# Mutating a minibinder against a Nocardioides NYN domain protein

The target is an NYN domain-containing protein from Nocardioides, and the binder is an 82-residue miniprotein.

Target sequence: MSSNLAAVLPLKAAHSPRGRQLILVDIENVVGGAVLTPAAARWARTQIESVLSVRADDHVVIGMSHVGLFDSALAWPGKKYVVNSGPNGADLALLAEMESVRVERYDEVVLVSGDGIFTEAVSALIDRGARVTVLTHRAHCSKRLRLAAHETVDLQPGHNISSDNGAAR

Starting binder: SNNTIYIYNIPKNQTREAGVIYLINALSRQLAITREEEAELAAAGGSEEDEKERARLRRLRRLLIYLIREARRKLRRIRAAQ

Backbone model:
């Protein structure tokens, strides 16, 4: 009765890339607030990379308010950082990137956010010929955004260091 | 011409100290550009459009100065812990 080789082979990437990616990261949406510590930035990076293969030739743009700049940029180096701190500033900075992108340079655009503010921009990218995937926490994804994208992928659940890892130690 | 700060390609595999120095330099370059734009606009007329742009640039300059100060404080803390 021990034949369950339910050892599931790799769960690290739930989304197989379709080619060269533009990856737009709303890091405060992933964290659920401003990035106030290096650990929060590392956690966000780990959550994303656990479901999305990020390769060296992919273009990653990370948007944030000024509060999270140092922790985000140092925890996830080698990328483009767009910082704007006005009301919805990080979202507006990422929206500007989406408006200016040359979609023909990418086989896929991945938006890491569940915020409905991106809905019209996603629709516009699709109208321009982009393939758009949204990567977000399931519980926090706008219905409008989910309906606009070609595909949604859940950020989730690489949480395997819960207190239920055994009885109290 | 918006209030977005752009930082590119922070090198991988740097110490935290080197990474913070890189950020100070990147922010300082944007501050210099912002001050140059302010100087150019100072020669412009007094239209409402020009006043809004001056106010925008002033806010951006203040934010960049604040961020450079914060980065220098972080650098001092890193050096003190070595």
């Amino acid at each position: 009765m021990s034949s369950n080789l339910a050892a599931v082979l790799p769960l690290k990437a739930a989304h197989s890339p379709r080619g060269r990616q533009l990856i737009l990261v709303d890091i405060e949406n992933v964290v659920g607030g401003a990035v106030l510590t290096p650990a929060a930035a590392r956690w966000a990076r780990t959550q994303i990379e656990s479901v999305l293969s990020v390769r060296a030739d992919d273009h990653v743009v990370i948007g944030m308010s000024h509060v999270g700049l140092f922790d985000s940029a140092l925890a996830w180096p080698g990328k483009k950082y767009v910082v704007n701190s006005g009301p919805n500033g990080a979202d507006l900075a990422l929206l500007a990137e989406m408006e200016s992108v040359r979609v023909e340079r990418y086989d896929e655009v991945v938006l890491v956010s569940g915020d409905g503010i991106f809905t019209e921009a996603v629709s516009a990218l699709i109208d321009r010929g982009a393939r758009v995937t949204v990567l977000t926490h399931r519980a926090h994804c706008s219905k409008r955004l989910r309906l606009a994208a070609h595909e949604t992928v859940d950020l989730q659940p690489g949480h395997n260091i819960s207190s239920d890892n055994g009885a109290a130690r | 011409s918006n209030n977005t700060i752009y930082i590119y390609n922070i090198p991988k595999n740097q110490t935290r100290e080197a990474g913070v120095i890189y950020l100070i330099n990147a922010l300082s370059r944007q501050l210099a550009i912002t001050r140059e734009e302010e100087a150019e606009l100072a020669a412009a007329g007094g239209s409402e459009e020009d006043e809004k742009e001056r106010a925008r640039l002033r806010r951006l300059r203040r934010l960049l100065i604040y961020l450079i100060r914060e980065a220098r404080r972080k650098l001092r803390r890193i050096r003190a812990a070595q």

The starting site has two parts. The target's K79 to N84 offer an exposed strand edge, which pairs with the binder's strand 1 and flanking loops through backbone hydrogen bonds. Beside it, the target's helical residues H66, F70 and L74 meet the binder's two helices.

All structures and outcomes here are computed, so they describe predicted interface quality with no experiment behind it. Mutations are always in the binder, and each mutant is made from and compared with the working design, the best so far.

## I7->M and L67->F

This mutant scores far below the starting design. Binder I7 had hydrogen bonded to the backbone of target Y81 and packed against its ring, while L67 in helix 2 rested on target H66. The mutant cannot be placed reliably, so its contacts are unknown. Both parts of the site are disturbed at once, and either change could be responsible.

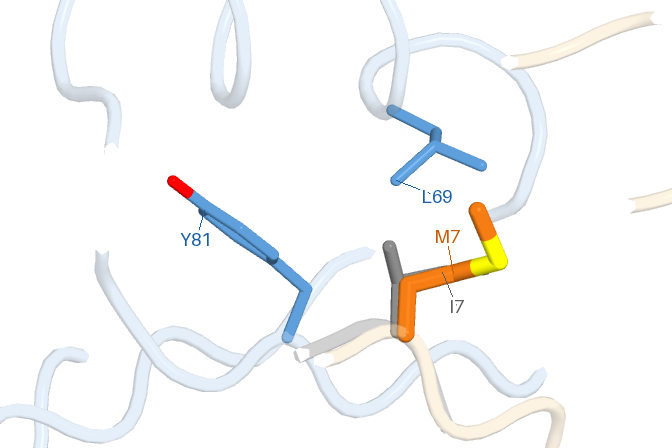
I7->M near target L69 and Y81, with the old side chain in gray, the new one in orange and target residues in blue. Each close-up shows one of several predicted models, with close polar atoms joined by dashes; the text counts only contacts that most of the models share.

## N9->Q and L67->Y

The pair lands far below the starting design. Binder Q9 gives up the backbone bond N9 made to target K79 and leans on target K80, while Y67 still touches target H66. The binder shifts, and the backbone bond to target V83 passes from I5 to Y6. The larger side chains may fit the original arrangement poorly, though their effects cannot be separated.

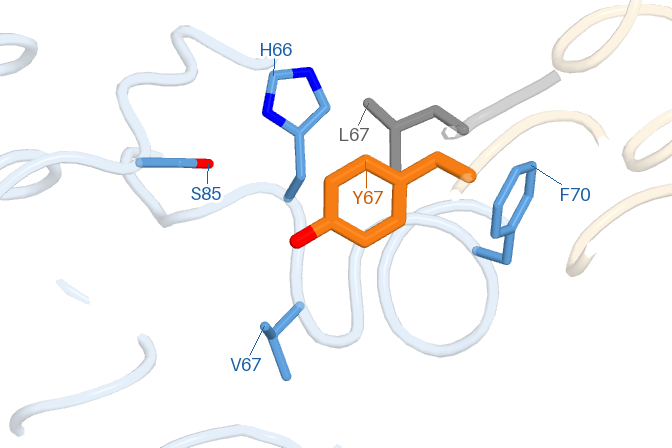
L67->Y with target H66, V67, F70 and S85.

## K74->L

K74->L scores above the starting design and becomes the working design. In helix 2, the lysine had packed on target F70, whereas the leucine only grazes target F70 and L74. Binder E70 now reaches that ring and L27 leaves it. More direct packing at position 74 is not the explanation, but removing a charge beside a hydrophobic patch plausibly helps.

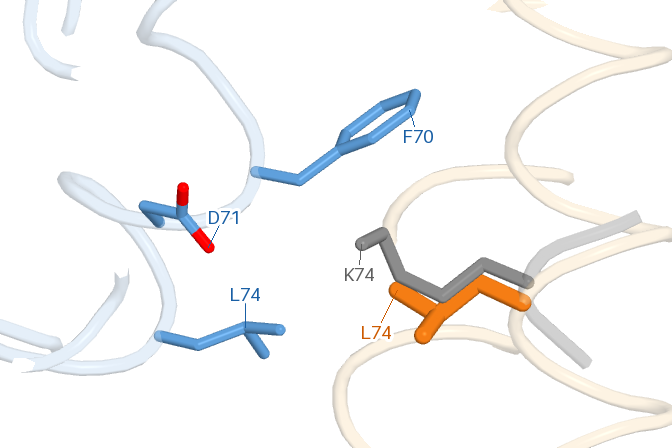
K74->L beside target F70, D71 and L74.

## I5->E and Y66->M

Together these fall far below the working design. Binder I5, just before strand 1, had a backbone bond to target V83, and Y66 in helix 2 only brushed target H66. No dependable pose emerges. Glutamate brings charge to the strand pairing and favors extended backbone less than isoleucine does, but the methionine may also contribute.

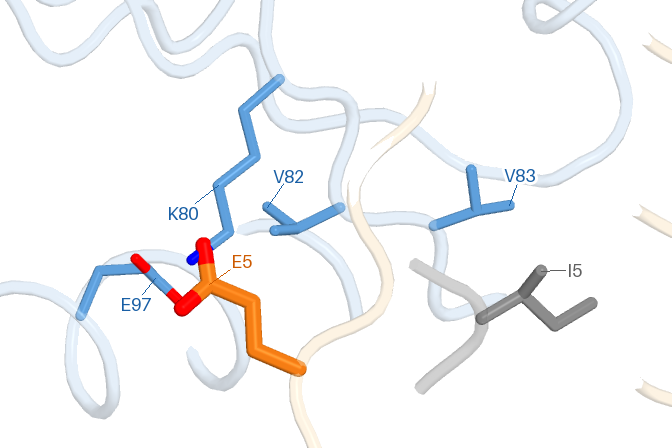
I5->E, with the mutant laid onto the earlier pose, near target K80, V82, V83 and E97.

## I10->Q and L23->Q

The double mutant scores far below the working design. Binder I10, just after strand 1, had packed on target A73 and Y81 and bonded to the backbone of G78; Q10 rests only on target P77. In helix 1, Q23 keeps target F70 but loses target L74. The binder moves and sheds its bonds to target V83 and N84. Polar amides probably suit this hydrophobic surface poorly.

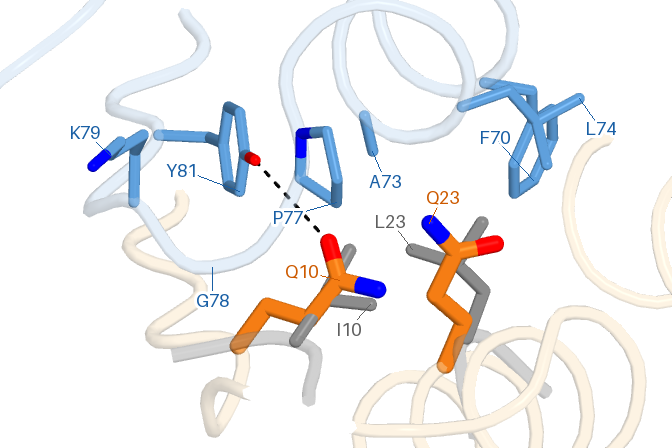
I10->Q and L23->Q among target F70, A73, L74, P77, G78, K79 and Y81.

## L23->I and A80->R

This combination comes in below the working design. Binder I23 covers target F70 and L74 as leucine did, and I7 gains target L69. Binder position 80, in helix 2, has no lasting contact before or after. The contacts do not explain the drop, although isoleucine's branch near the backbone is generally less favorable in a helix.

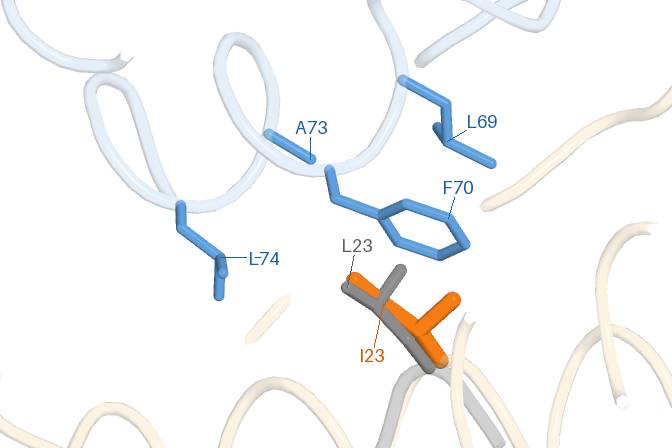
L23->I facing target L69, F70, A73 and L74.

## I5->T and V20->A

The result sits far below the working design. Binder T5 packs on target V82 and A93 and hydrogen bonds to N84, taking over contacts from T4 as the binder slides and Y6 inherits the bond to target V83. In helix 1, A20 loses valine's light touch on target L74. The new strand contacts largely replace old ones, and the cost could come from either mutation.

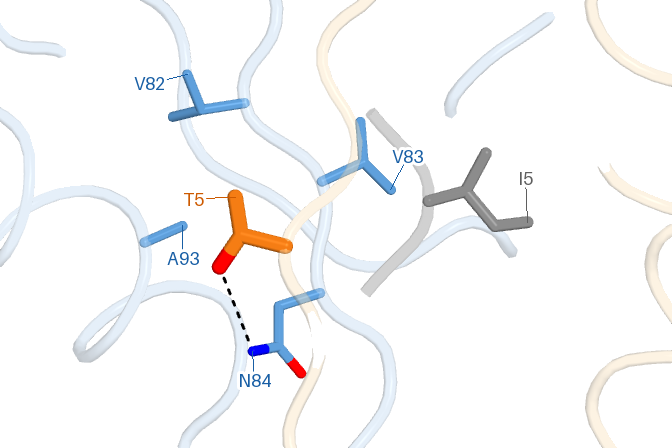
I5->T, with the old binder laid onto the new pose, near target V82, V83, N84 and A93.

## N9->Y

On its own, N9->Y scores far below the working design. The backbone bond from this strand 1 position to target K79 disappears, and tyrosine merely skims target G78, K79 and Y81. Glutamine lost the same bond, which suggests that larger residues fit badly where the strand ends.

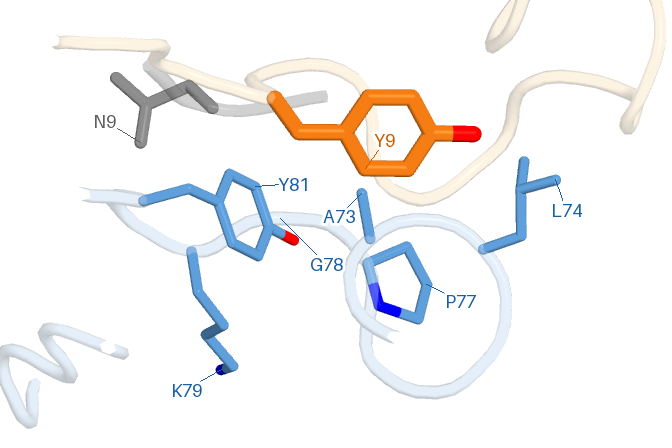
N9->Y near target A73, L74, P77, G78, K79 and Y81.

## L67->Q

This mutant drops far below the working design. Binder L67 had packed on target H66, and with glutamine the binding position becomes uncertain. In this background, the amide apparently finds nothing to make up for leucine's nonpolar contact.

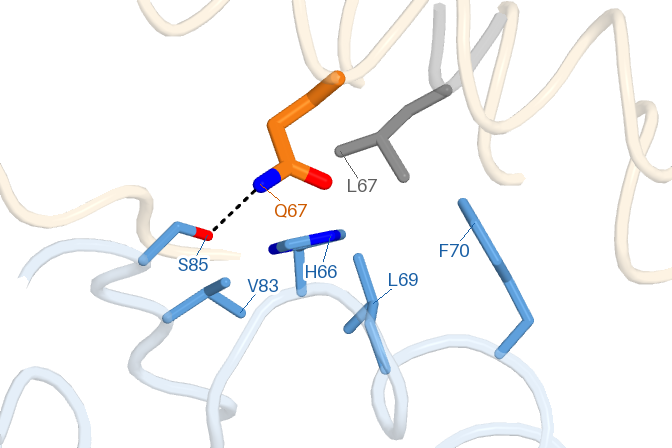
L67->Q with target H66, L69, F70, V83 and S85.

## I7->L and Y8->A

These two strand 1 mutations score far below the working design. Binder L7 keeps its packing and backbone bond with target Y81 and adds target L69. A8, however, hardly reaches target K79 and K80, where tyrosine had packed on K80. The missing ring is a likely cost, and both replacements favor strands less than the originals.

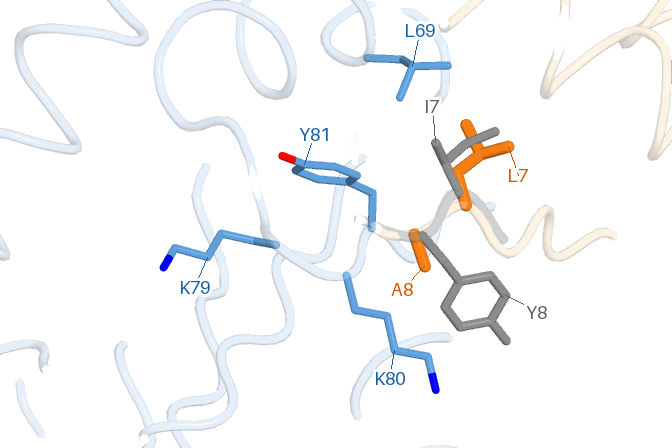
I7->L and Y8->A against target L69, K79, K80 and Y81.

## N2->D and Y8->S

The mutant ends up below the working design. Binder D2, in the N-terminal loop, loses a faint contact with target N84. S8 still meets target K80, and I7 picks up target L69. Serine offers much less surface than tyrosine, so this fits a preference for a large residue at position 8, though neither replacement is tested alone.

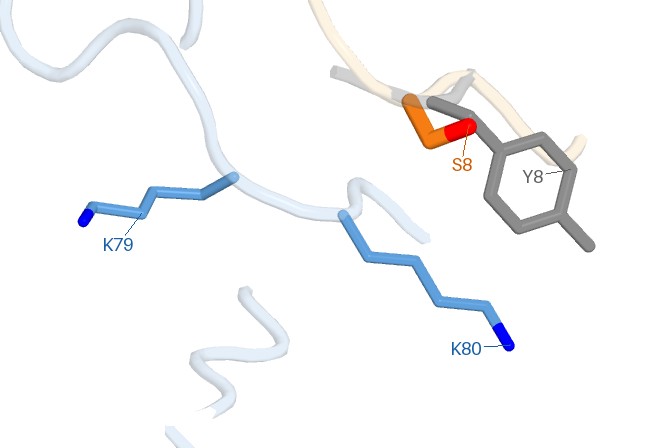
Y8->S beside target K79 and K80.

## G19->L and E70->R

This pair scores above the working design and replaces it. In helix 1, glycine had scarcely reached target L74, while L19 packs on both target L74 and P77. In helix 2, R70 lies on target F70, as glutamate did.

Nearby, binder V20 gains target L74, L23 moves from target L74 to A73, and I10 takes over target P77 from K12. Binder N9 loses its backbone bond, so that bond is dispensable here. Leucine plausibly fills a gap and steadies the helix, and arginine may suit an aromatic ring with target D71 next door. The credit cannot be divided.

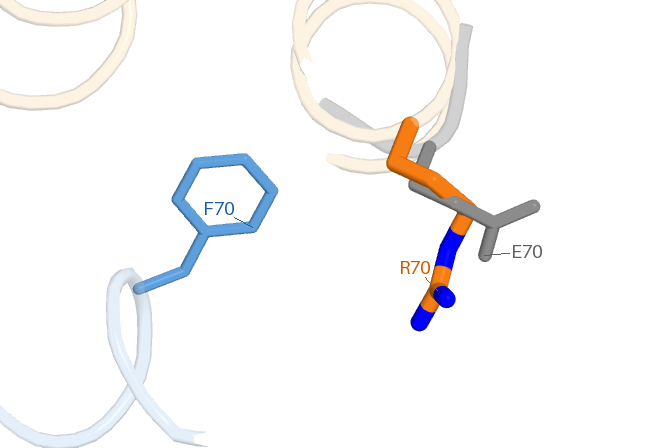
E70->R beside target F70.

## V20->A and R70->A

Here the mutant scores far below the working design. Binder V20 had packed on target L74 and R70 on target F70. Neither alanine holds a contact, and binder L23 also loses target A73. Shortening a side chain on each helix seems to leave the hydrophobic patch poorly covered.

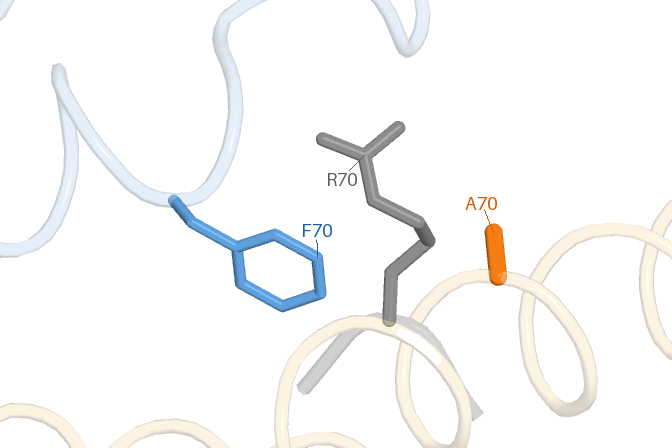
R70->A beside target F70.

## N3->D and K12->D

The two aspartates put the design far below the working one. Binder N3 had lightly touched target V83 and N84, and K12 had packed on target G78, in loops at opposite ends of strand 1. No trustworthy pose results, leaving the cause unclear. Adding negative charge is evidently not enough, despite the target's K79 and K80.

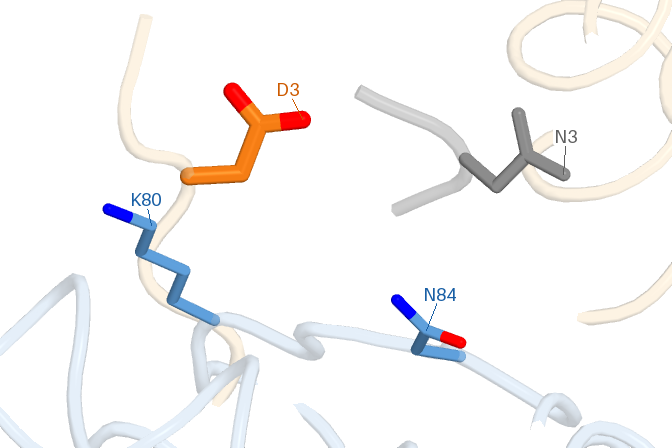
N3->D, with the mutant laid onto the earlier pose, near target K80 and N84.

## R16->L

R16->L scores far below the working design. In helix 1, arginine had only grazed target L74, and leucine packs against it. However, binder I10 loses target P77, and K12 sits close to the like-charged target K79. Those changes may outweigh the added hydrophobic contact, though they hardly explain so large a drop.

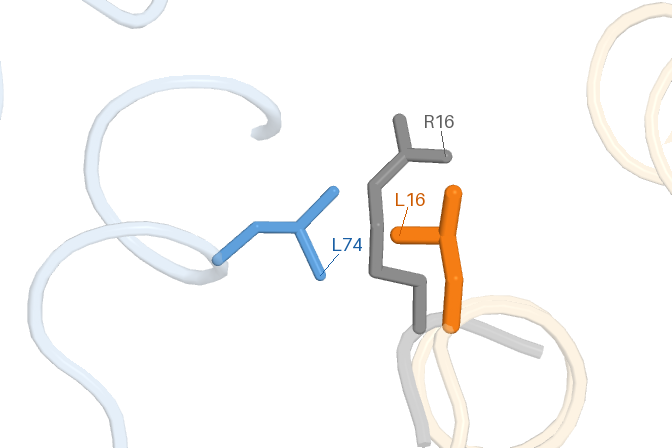
R16->L near target L74.

## A26->V

This mutant scores about level with the working design and is not kept. Neither alanine nor valine at this helix 1 position makes a consistent target contact, so the extra bulk appears tolerated but unused.

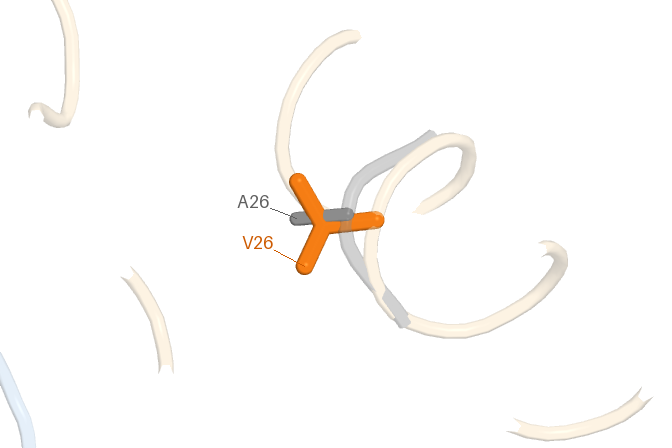
A26->V, with no target residue close enough to draw.

## R54->K and L67->Q

The pair scores above the working design and takes its place. Binder position 54, in helix 2, stays clear of the target. L67 had packed on target H66 and F70, whereas Q67 hydrogen bonds to the backbone of target V67 and to D71. The binder shifts: T4 loses target V82 and N84, I5 loses its bond to target V83, and N2 gains backbone bonds to target S85 and G86.

The same glutamine scored far below an earlier working design. It now comes with L19, R70 and K54, which may permit a pose where its amide finds partners, but which of them matters is unresolved.

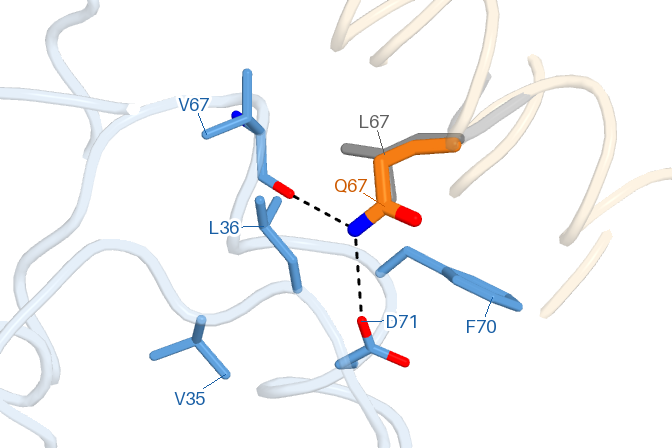
L67->Q, with the old binder laid onto the new pose, near target V35, L36, V67, F70 and D71.

## K12->R and Q30->N

These conservative mutations score about even with the working design, which stays. Binder R12 still packs on target G78 and keeps a positive charge near target K79. In helix 1, N30 retains glutamine's hydrogen bond and packing with target H66. Binder N3 and I10 lose bonds to target N84 and K79, respectively, with little net effect.

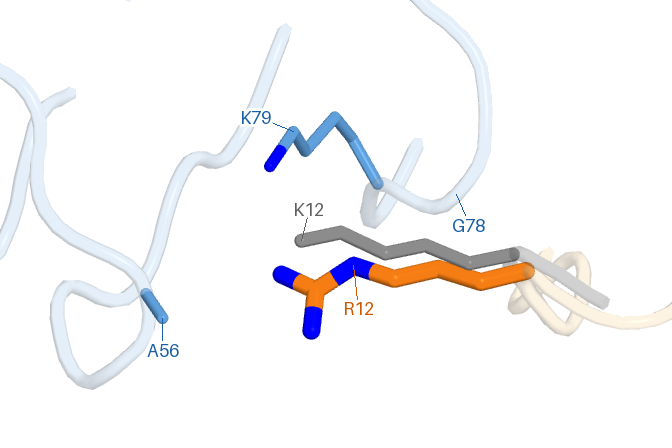
K12->R near target A56, G78 and K79.

## The best design

The best design carries G19->L, R54->K, L67->Q, E70->R and K74->L. It scores far above the start, and its interface is predicted with confidence.

Final binder: SNNTIYIYNIPKNQTREALVIYLINALSRQLAITREEEAELAAAGGSEEDEKEKARLRRLRRLLIYQIRRARRLLRRIRAAQ

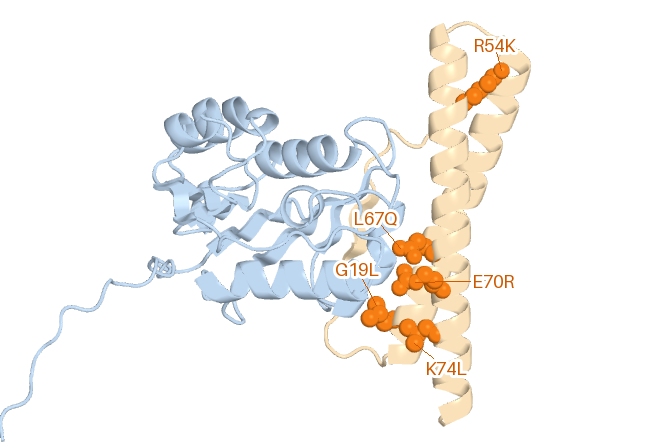
The final complex, with the target in pale blue, the binder in pale orange and side chains that differ from the start as orange spheres.

## What this target wants

The predictions favor a strand paired along the target's exposed edge. In the final pose, binder N2, Y6, Y8 and I10 make backbone bonds to target S85 and G86, V83, Y81 and K79, respectively. Large hydrophobic or aromatic side chains suit this stretch: binder Y8 packs among target H66, L69, Y81 and V83 and hydrogen bonds to H66.

On the target's helical face, they favor nonpolar cover. Binder L19 meets target L74, L23 covers target L69, F70 and A73, and A71 and L74 rest on target F70. Binder L27, L63 and L64 extend that cover over target H66, V67 and L36.

Polar residues are favored where they have partners. Binder Q30 bonds to target H66, R56 to the backbone of target S85, and Q67 to target V67 and D71. R70 packs on target F70, bonds to the backbone of L36 and forms a salt bridge with D71. Q67 in particular depends on its background.

The predictions argue against tyrosine at binder position 9 and leucine at 16. With less certainty, because the mutations came in pairs, they also disfavor small residues at 8, 20 and 70, polar ones at 5, 10 and 23, aromatic ones at 67, and added acids in the loops flanking the strand.